Student: What are the two sequences?

Tutor: The target, a bacterial ribonuclease P protein component: MKTIQSLKGRNLFKEVYQRGRKIEDTGIRVFILKSSRSKYVKPDNSPDTSNRSKNIRIGIALTKSFGKAYIRNKAKRRIRAIYSELSNELREGFCIIIRIDSDFKNLMHQEEKRIIRSLFERAGLLNGDAHTSIQ

The starting design, a 77-residue minibinder: DDYEYYKPILKKLNKEQRKEVIKLIKQIIKLKKRKKAIIKNGGDSEEGKREIEKLEDKINDAYMDIYQIYFDAIENQ

The predicted pose of the binder on its target:
Amino acid sequence: MKTIQSLKGRNLFKEVYQRGRKIEDTGIRVFILKSSRSKYVKPDNSPDTSNRSKNIRIGIALTKSFGKAYIRNKAKRRIRAIYSELSNELREGFCIIIRIDSDFKNLMHQEEKRIIRSLFERAGLLNGDAHTSIQ
Amino acid sequence: DDYEYYKPILKKLNKEQRKEVIKLIKQIIKLKKRKKAIIKNGGDSEEGKREIEKLEDKINDAYMDIYQIYFDAIENQ
């Protein structure tokens, strides 16, 4: 099972948020930047294995309209569980932001997972090329 | 919790955005206190390590929300 790290740091966030490819569906947007194109991610030959460009980095962000702290924390736990379930399918070497708003509420787990998996497929984040992920 | 770290961010925000970021800062402070308490009281156990990791994720999630508010605000000015 591949290890997914949290996306950390204001500069990396800015880079992914502003320069990343954007794929969206109702109430959700995924920002994607190859780690090799980042100024802030270390090369794969770095002695610090926790910071290498091959590592997968995901951050979750919510718009202000999403709700109060309890609701926001519960939503983040659900999203984290979903991409953890997908971890074996994820390609290495990407920095990802998943942003959700109030239109991405009140969905069953399997529906949330299907939408997120579809966004990851469209973004080219699943193992193999995008066409092999249609199943 | 470091006022000097947050002051430049807060300066760029409108009143509603500032209120939201202040709530997130308070959440971070509370989460950091809980993390410190677990470390002090047996953070070396497998249960303690898992709880610390969950708290670190929640802290980072709150930072991500602050960043998103900040960059949305400066993009619209």

Student: Where do they meet?

Tutor: Mostly along the binder's third helix. Its M64, Y67 and F71 cover a patch around the target's F13, while its D61 and D65 face the target's positively charged R72, K76 and R80. All the structures here are computed models, and the binding outcomes are predictions from them, not measurements.

Student: What do D65Q and Y67D do together?

Tutor: The variant comes out far behind in the prediction. Binder D65 formed salt bridges with the target's R72 and K76, and Y67 lay against its G9, R10 and F13. The substitutions remove a charge from the first spot and replace an aromatic ring with a charge at the second. Either could be costly, but no reliable pose emerges to show which.

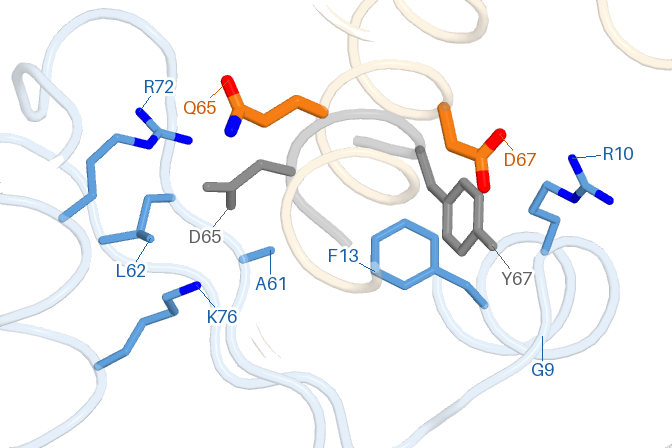
D65Q and Y67D near target F13, R72 and K76, with old side chains gray, new ones orange and target residues blue. Only one of the repeated predictions is pictured each time, with dashes for its possible hydrogen bonds; some don't hold up in repeat predictions, and the text doesn't count them.

Student: And N60F with M64F?

Tutor: Predicted binding is greatly reduced, so the starting sequence remains the working design. Binder N60 hydrogen-bonded to the backbone of target L7, and M64 nestled among the target's L7, F13, G59, I60 and A61. Rigid rings may not fit where a small amide and a flexible methionine did, though the model settles on no clear placement.

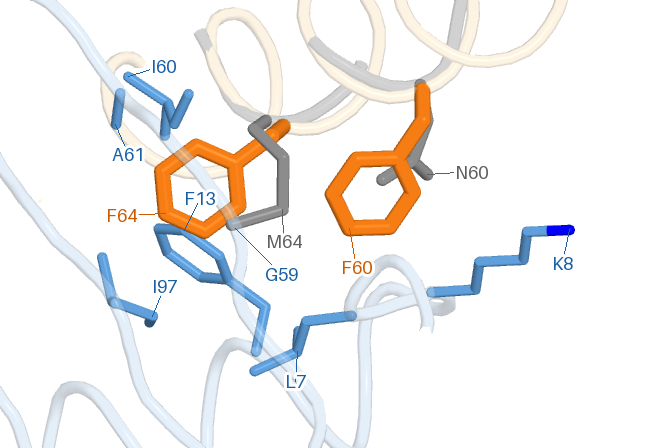
N60F and M64F laid onto the earlier pose, near target L7, F13 and A61.

Student: What about N60D with D65L?

Tutor: This ranks better and becomes the working design. The pose shifts, and binder D60 leaves the backbone of target L7 to rest against F13. L65 gives up the aspartate's salt bridges and its hydrogen bond to target L62, touching T63 instead. Binder Y63 also reaches target F13. Neither substitution can take the credit alone, but position 65 evidently need not be acidic.

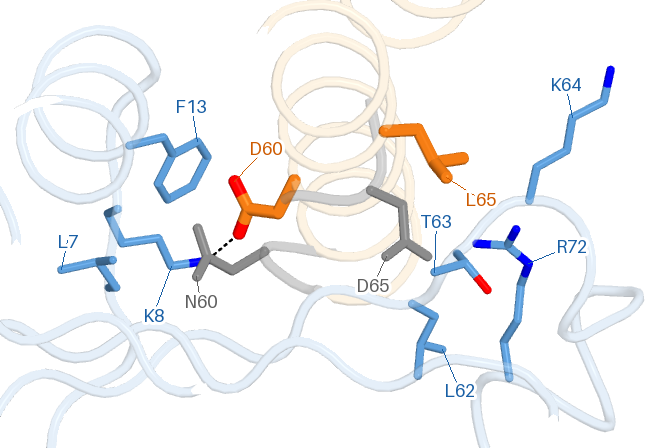
N60D and D65L with target L7, F13, T63 and R72.

Student: What happens with D61E?

Tutor: The modelled interaction gets stronger, and E61 is kept. Binder D61 paired with the target's R72 and K76, whereas E61 pairs with K76 alone. Elsewhere, binder D57 gains a salt bridge to target K8, and the backbone of M64 a hydrogen bond to target Y17. Glutamate's extra reach may let the helix sit more comfortably while retaining the charge.

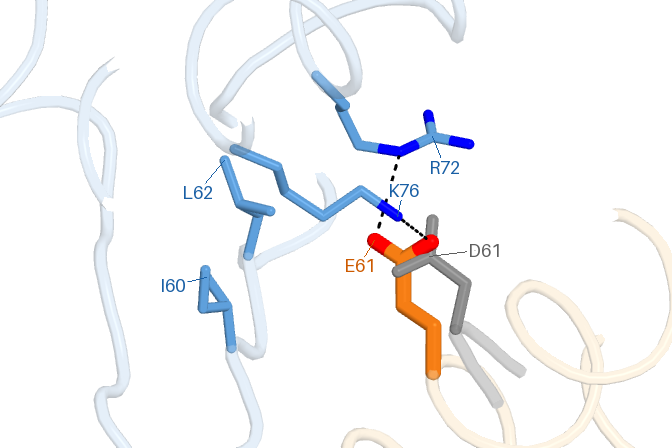
D61E beside target R72 and K76.

Student: And E61Y at that same position?

Tutor: It ranks far worse, and E61 stays. Tyrosine cannot reproduce the salt bridge to target K76, and it adds bulk. Either may matter, but with no dependable pose, its contacts are unknown.

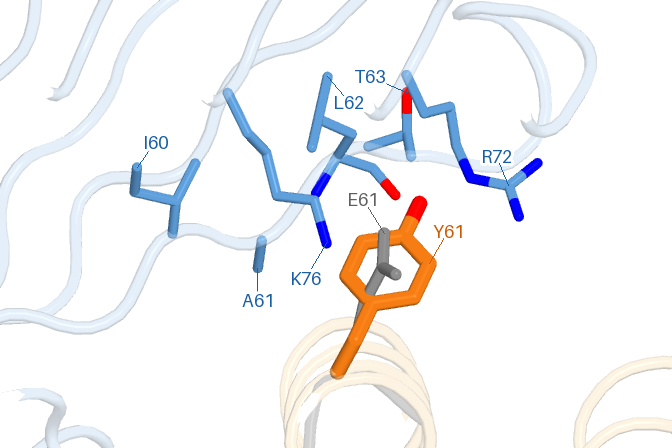
E61Y laid onto the earlier pose, near target L62, R72 and K76.

Student: How does Y67L fare?

Tutor: It comes out ahead in the prediction and joins the working design. The tyrosine lay against the target's R10, K14 and Y17, while leucine contacts F13, K14 and Y17. Y5, on the binder's first helix, now reaches the target's R10, N11 and K14. A compact hydrophobic side chain may suit F13 and leave room for Y5, offsetting the loss of polar contacts such as binder D72 with target R29.

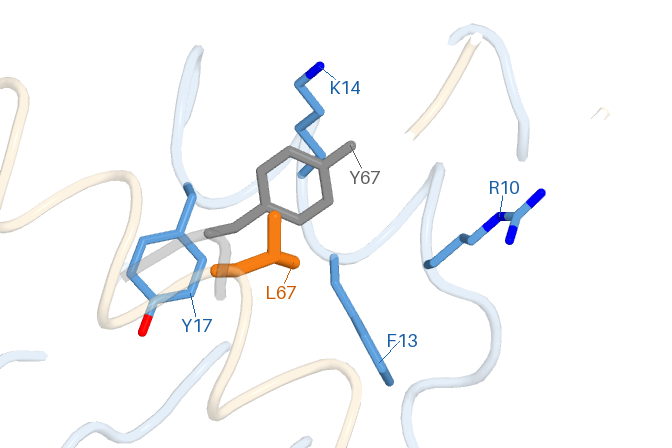
Y67L among target R10, F13, K14 and Y17.

Student: What does E61T do?

Tutor: The modelled interaction gets much weaker, so the substitution is dropped. In the current model, binder E61 bridges to both R72 and K76 of the target, but threonine manages only a hydrogen bond to K76. Since a large and a small neutral residue both do badly here, negative charge is probably what matters.

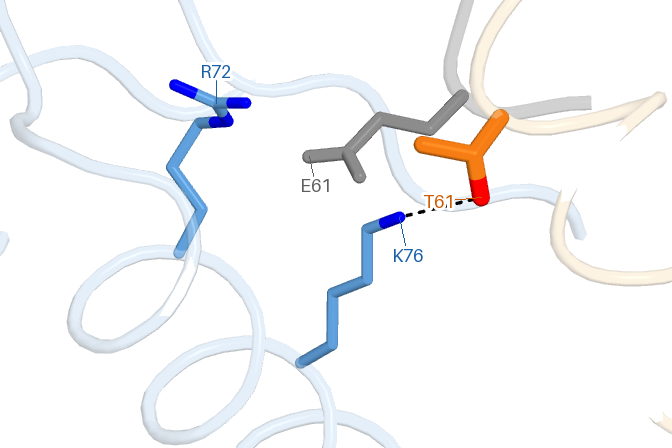
E61T facing target R72 and K76.

Student: How about K54Y with Q68G?

Tutor: The pair ranks worse and is not kept. Binder position 54 has no lasting target contact with either side chain. Q68 rested on the target's T63 and R99, whereas glycine only grazes L62 and T63, and binder E20 loses its salt bridge to target K64. The missing glutamine is a plausible cause, though this variant cannot separate the two substitutions.

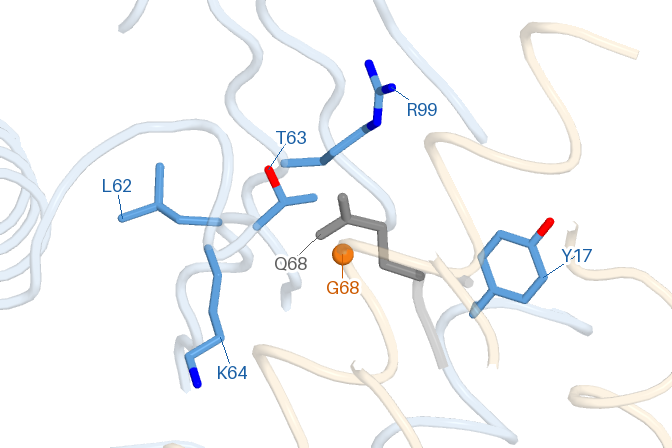
Q68G near target L62, T63 and R99.

Student: What about F71W?

Tutor: It is expected to hurt a great deal, and F71 stays. The phenylalanine sits against the target's K14, Y17 and Q18. Tryptophan keeps Y17 but otherwise lies against R29, F31 and R99. The larger ring may not fit the original spot, and its new neighbours apparently do not compensate.

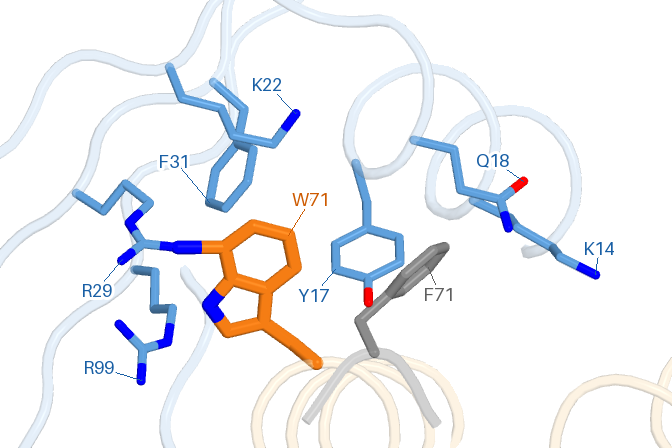
F71W with target K14, Y17, Q18, R29, F31 and R99.

Student: And E20D with L67Y?

Tutor: Predicted binding is reduced, leaving the working design as it is. D20, on the binder's second helix, preserves the salt bridge to target K64. Tyrosine at 67 trades target F13 for R10, and binder Y5 loses its hold on the target's R10, N11 and K14. That mirrors Y67L in reverse, so the tyrosine is the likelier cause.

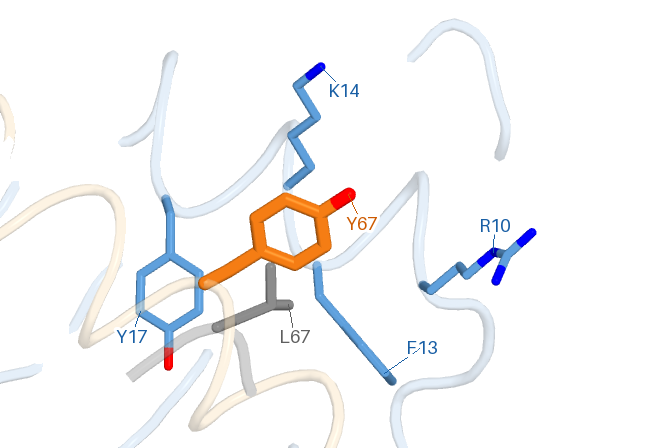
L67Y among target R10, F13, K14 and Y17.

Student: What comes of K54Y with A62N?

Tutor: The variant comes out ahead in the prediction, and both substitutions are carried forward. Neither binder position contacts the target steadily, before or after. Nearby, binder D57 gains a salt bridge to target K76, and K58 a hydrogen bond to target N73. A small adjustment of the helix could be responsible, but the contacts offer no direct explanation.

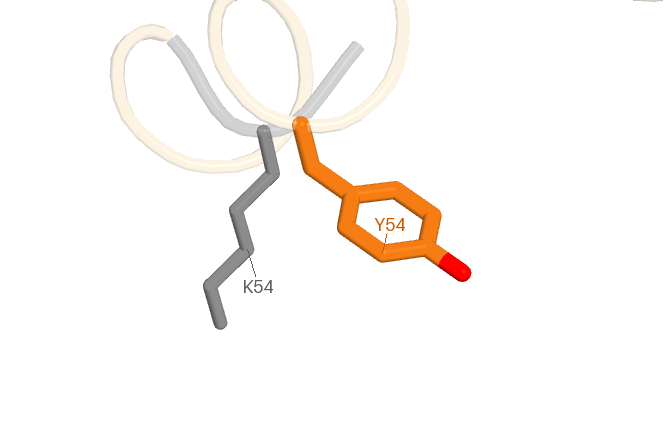
K54Y, with no target residue close enough to be drawn.

Student: What does Q68G do by itself?

Tutor: It ranks far worse, so Q68 remains. The glutamine hydrogen-bonded to the backbone of target L62 and leaned on T63 and R99, while glycine merely brushes L62 and T63. The pose shifts, and binder D57 swaps target K76 for K8. In this design the glutamine seems to hold the helix in place, and glycine may also make the helix less stable.

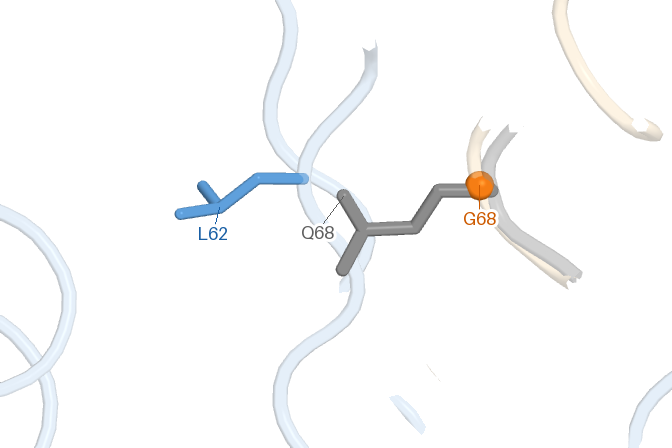
Q68G near target L62, with the old binder laid onto the new pose.

Student: And E56D?

Tutor: Predicted binding is essentially unchanged, and the working design keeps E56. That residue only skims target K8, and the shorter aspartate has no consistent partner, so there was probably little to lose.

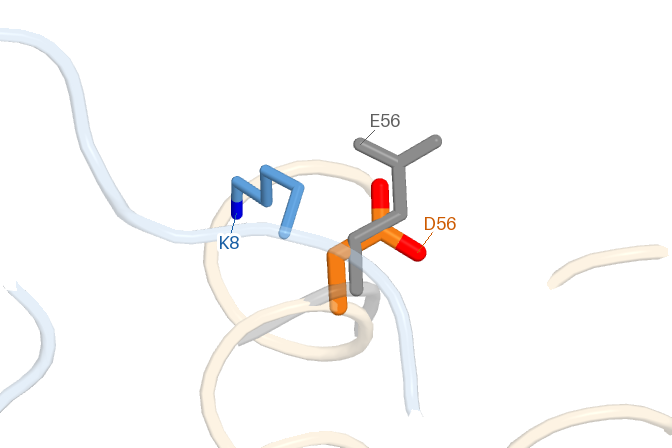
E56D near target K8.

Student: How do Y6F and K35R fare?

Tutor: They rank about level with the working design and are not adopted. Binder Y6 has only a glancing contact with target R10, which F6 lacks, and position 35 makes no regular contact as lysine or arginine. Binder D72 regains target R29 while Y5 loses target K14, with no evident net effect.

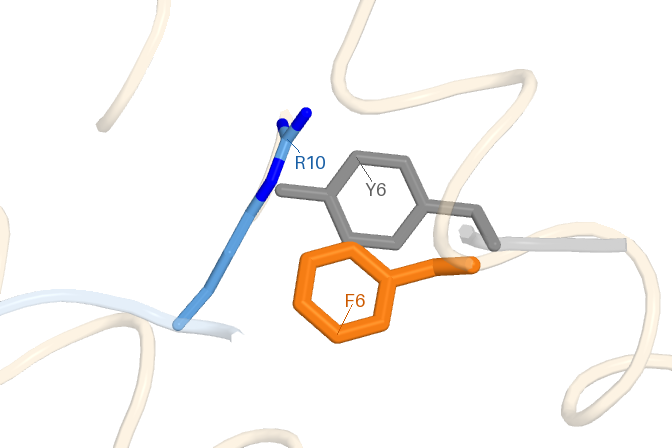
Y6F near target R10.

Student: What about Y70R?

Tutor: It falls far behind in the prediction, so Y70 stays. The tyrosine hardly touches target K14, and arginine finds no stable partner, yet binder Y5 loses its contacts with the target's R10, N11 and K14. Y70 may support the binder's first helix, or a positive charge may be unwelcome so near target K14.

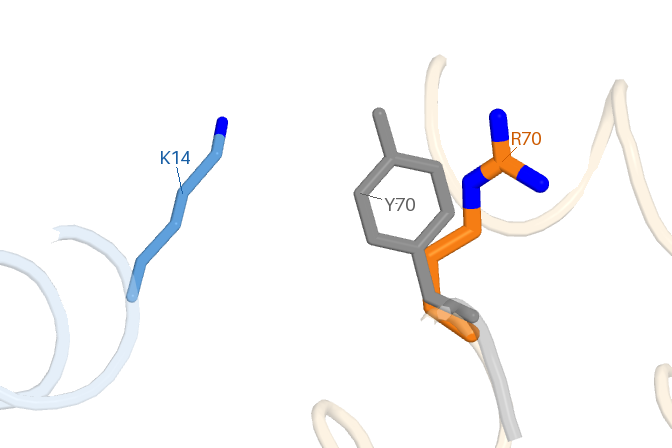
Y70R near target K14.

Student: And Y6F, G42S and Q68G together?

Tutor: The modelled interaction gets stronger, and all three enter the working design. Binder F6 and the loop residue S42 make no sustained target contact. G68 loses the glutamine's hydrogen bond to target L62 and only lightly touches Y17 and R99. Elsewhere, binder Y5, Q27 and Y54 gain hydrogen bonds to the target's N11, K64 and N73, respectively. These may compensate, but they do not explain why a glycine that hurts alone is acceptable here, and no single substitution can be credited.

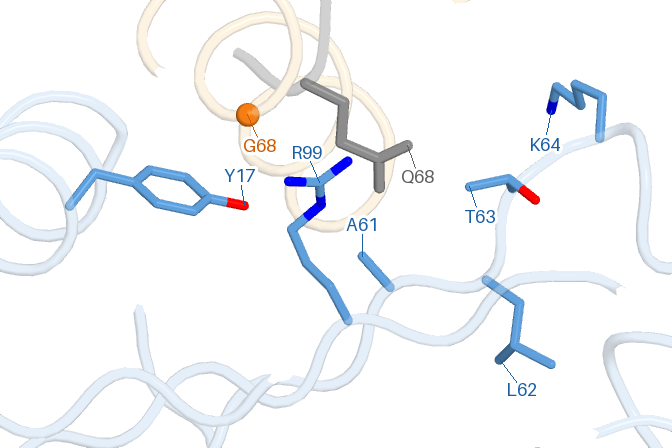
Q68G with target Y17, L62, T63 and R99.

Student: Which design is best overall?

Tutor: That last variant, which ranks far better than the start and has a confidently modelled interface. It carries Y6F, G42S, K54Y, N60D, D61E, A62N, D65L, Y67L and Q68G.

Its sequence: DDYEYFKPILKKLNKEQRKEVIKLIKQIIKLKKRKKAIIKNSGDSEEGKREIEYLEDKIDENYMLILGIYFDAIENQ

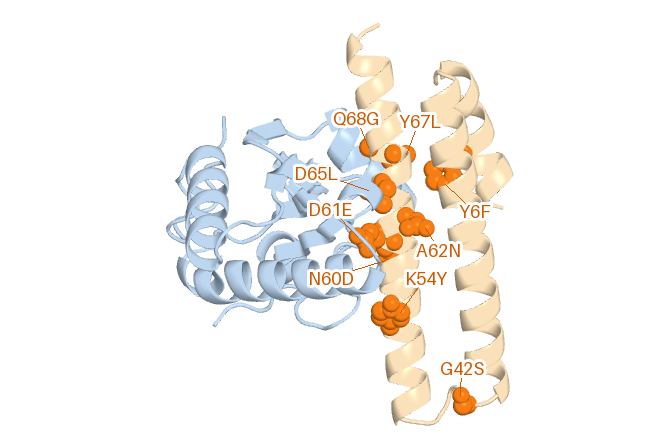
The final complex, with the target pale blue, the binder pale orange and side chains that differ from the start as orange spheres.

Student: So what does this target want from a binder?

Tutor: The predictions favor a helix with a hydrophobic face flanked by acidic residues. Binder Y63, M64, L67 and F71 cover the patch around the target's F13, K14 and Y17, and L65 rests on its A61 and T63. Moderate size seems best, with leucine preferred to tyrosine at 67 and phenylalanine to tryptophan at 71.

Position 61 favors a negative charge, preferably glutamate, facing target K76. Binder D57 also pairs with the target's K76 and R80, while D72 and E75 meet its R29, R99 and K22. Binder Y5 adds contact with target R10 and N11, apparently helped by L67 and Y70.

The predictions argue against tyrosine or threonine at 61, arginine at 70, and the pairs N60F with M64F and D65Q with Y67D. Glycine at 68 is favored only alongside Y6F and G42S, so without them, glutamine is the safer choice.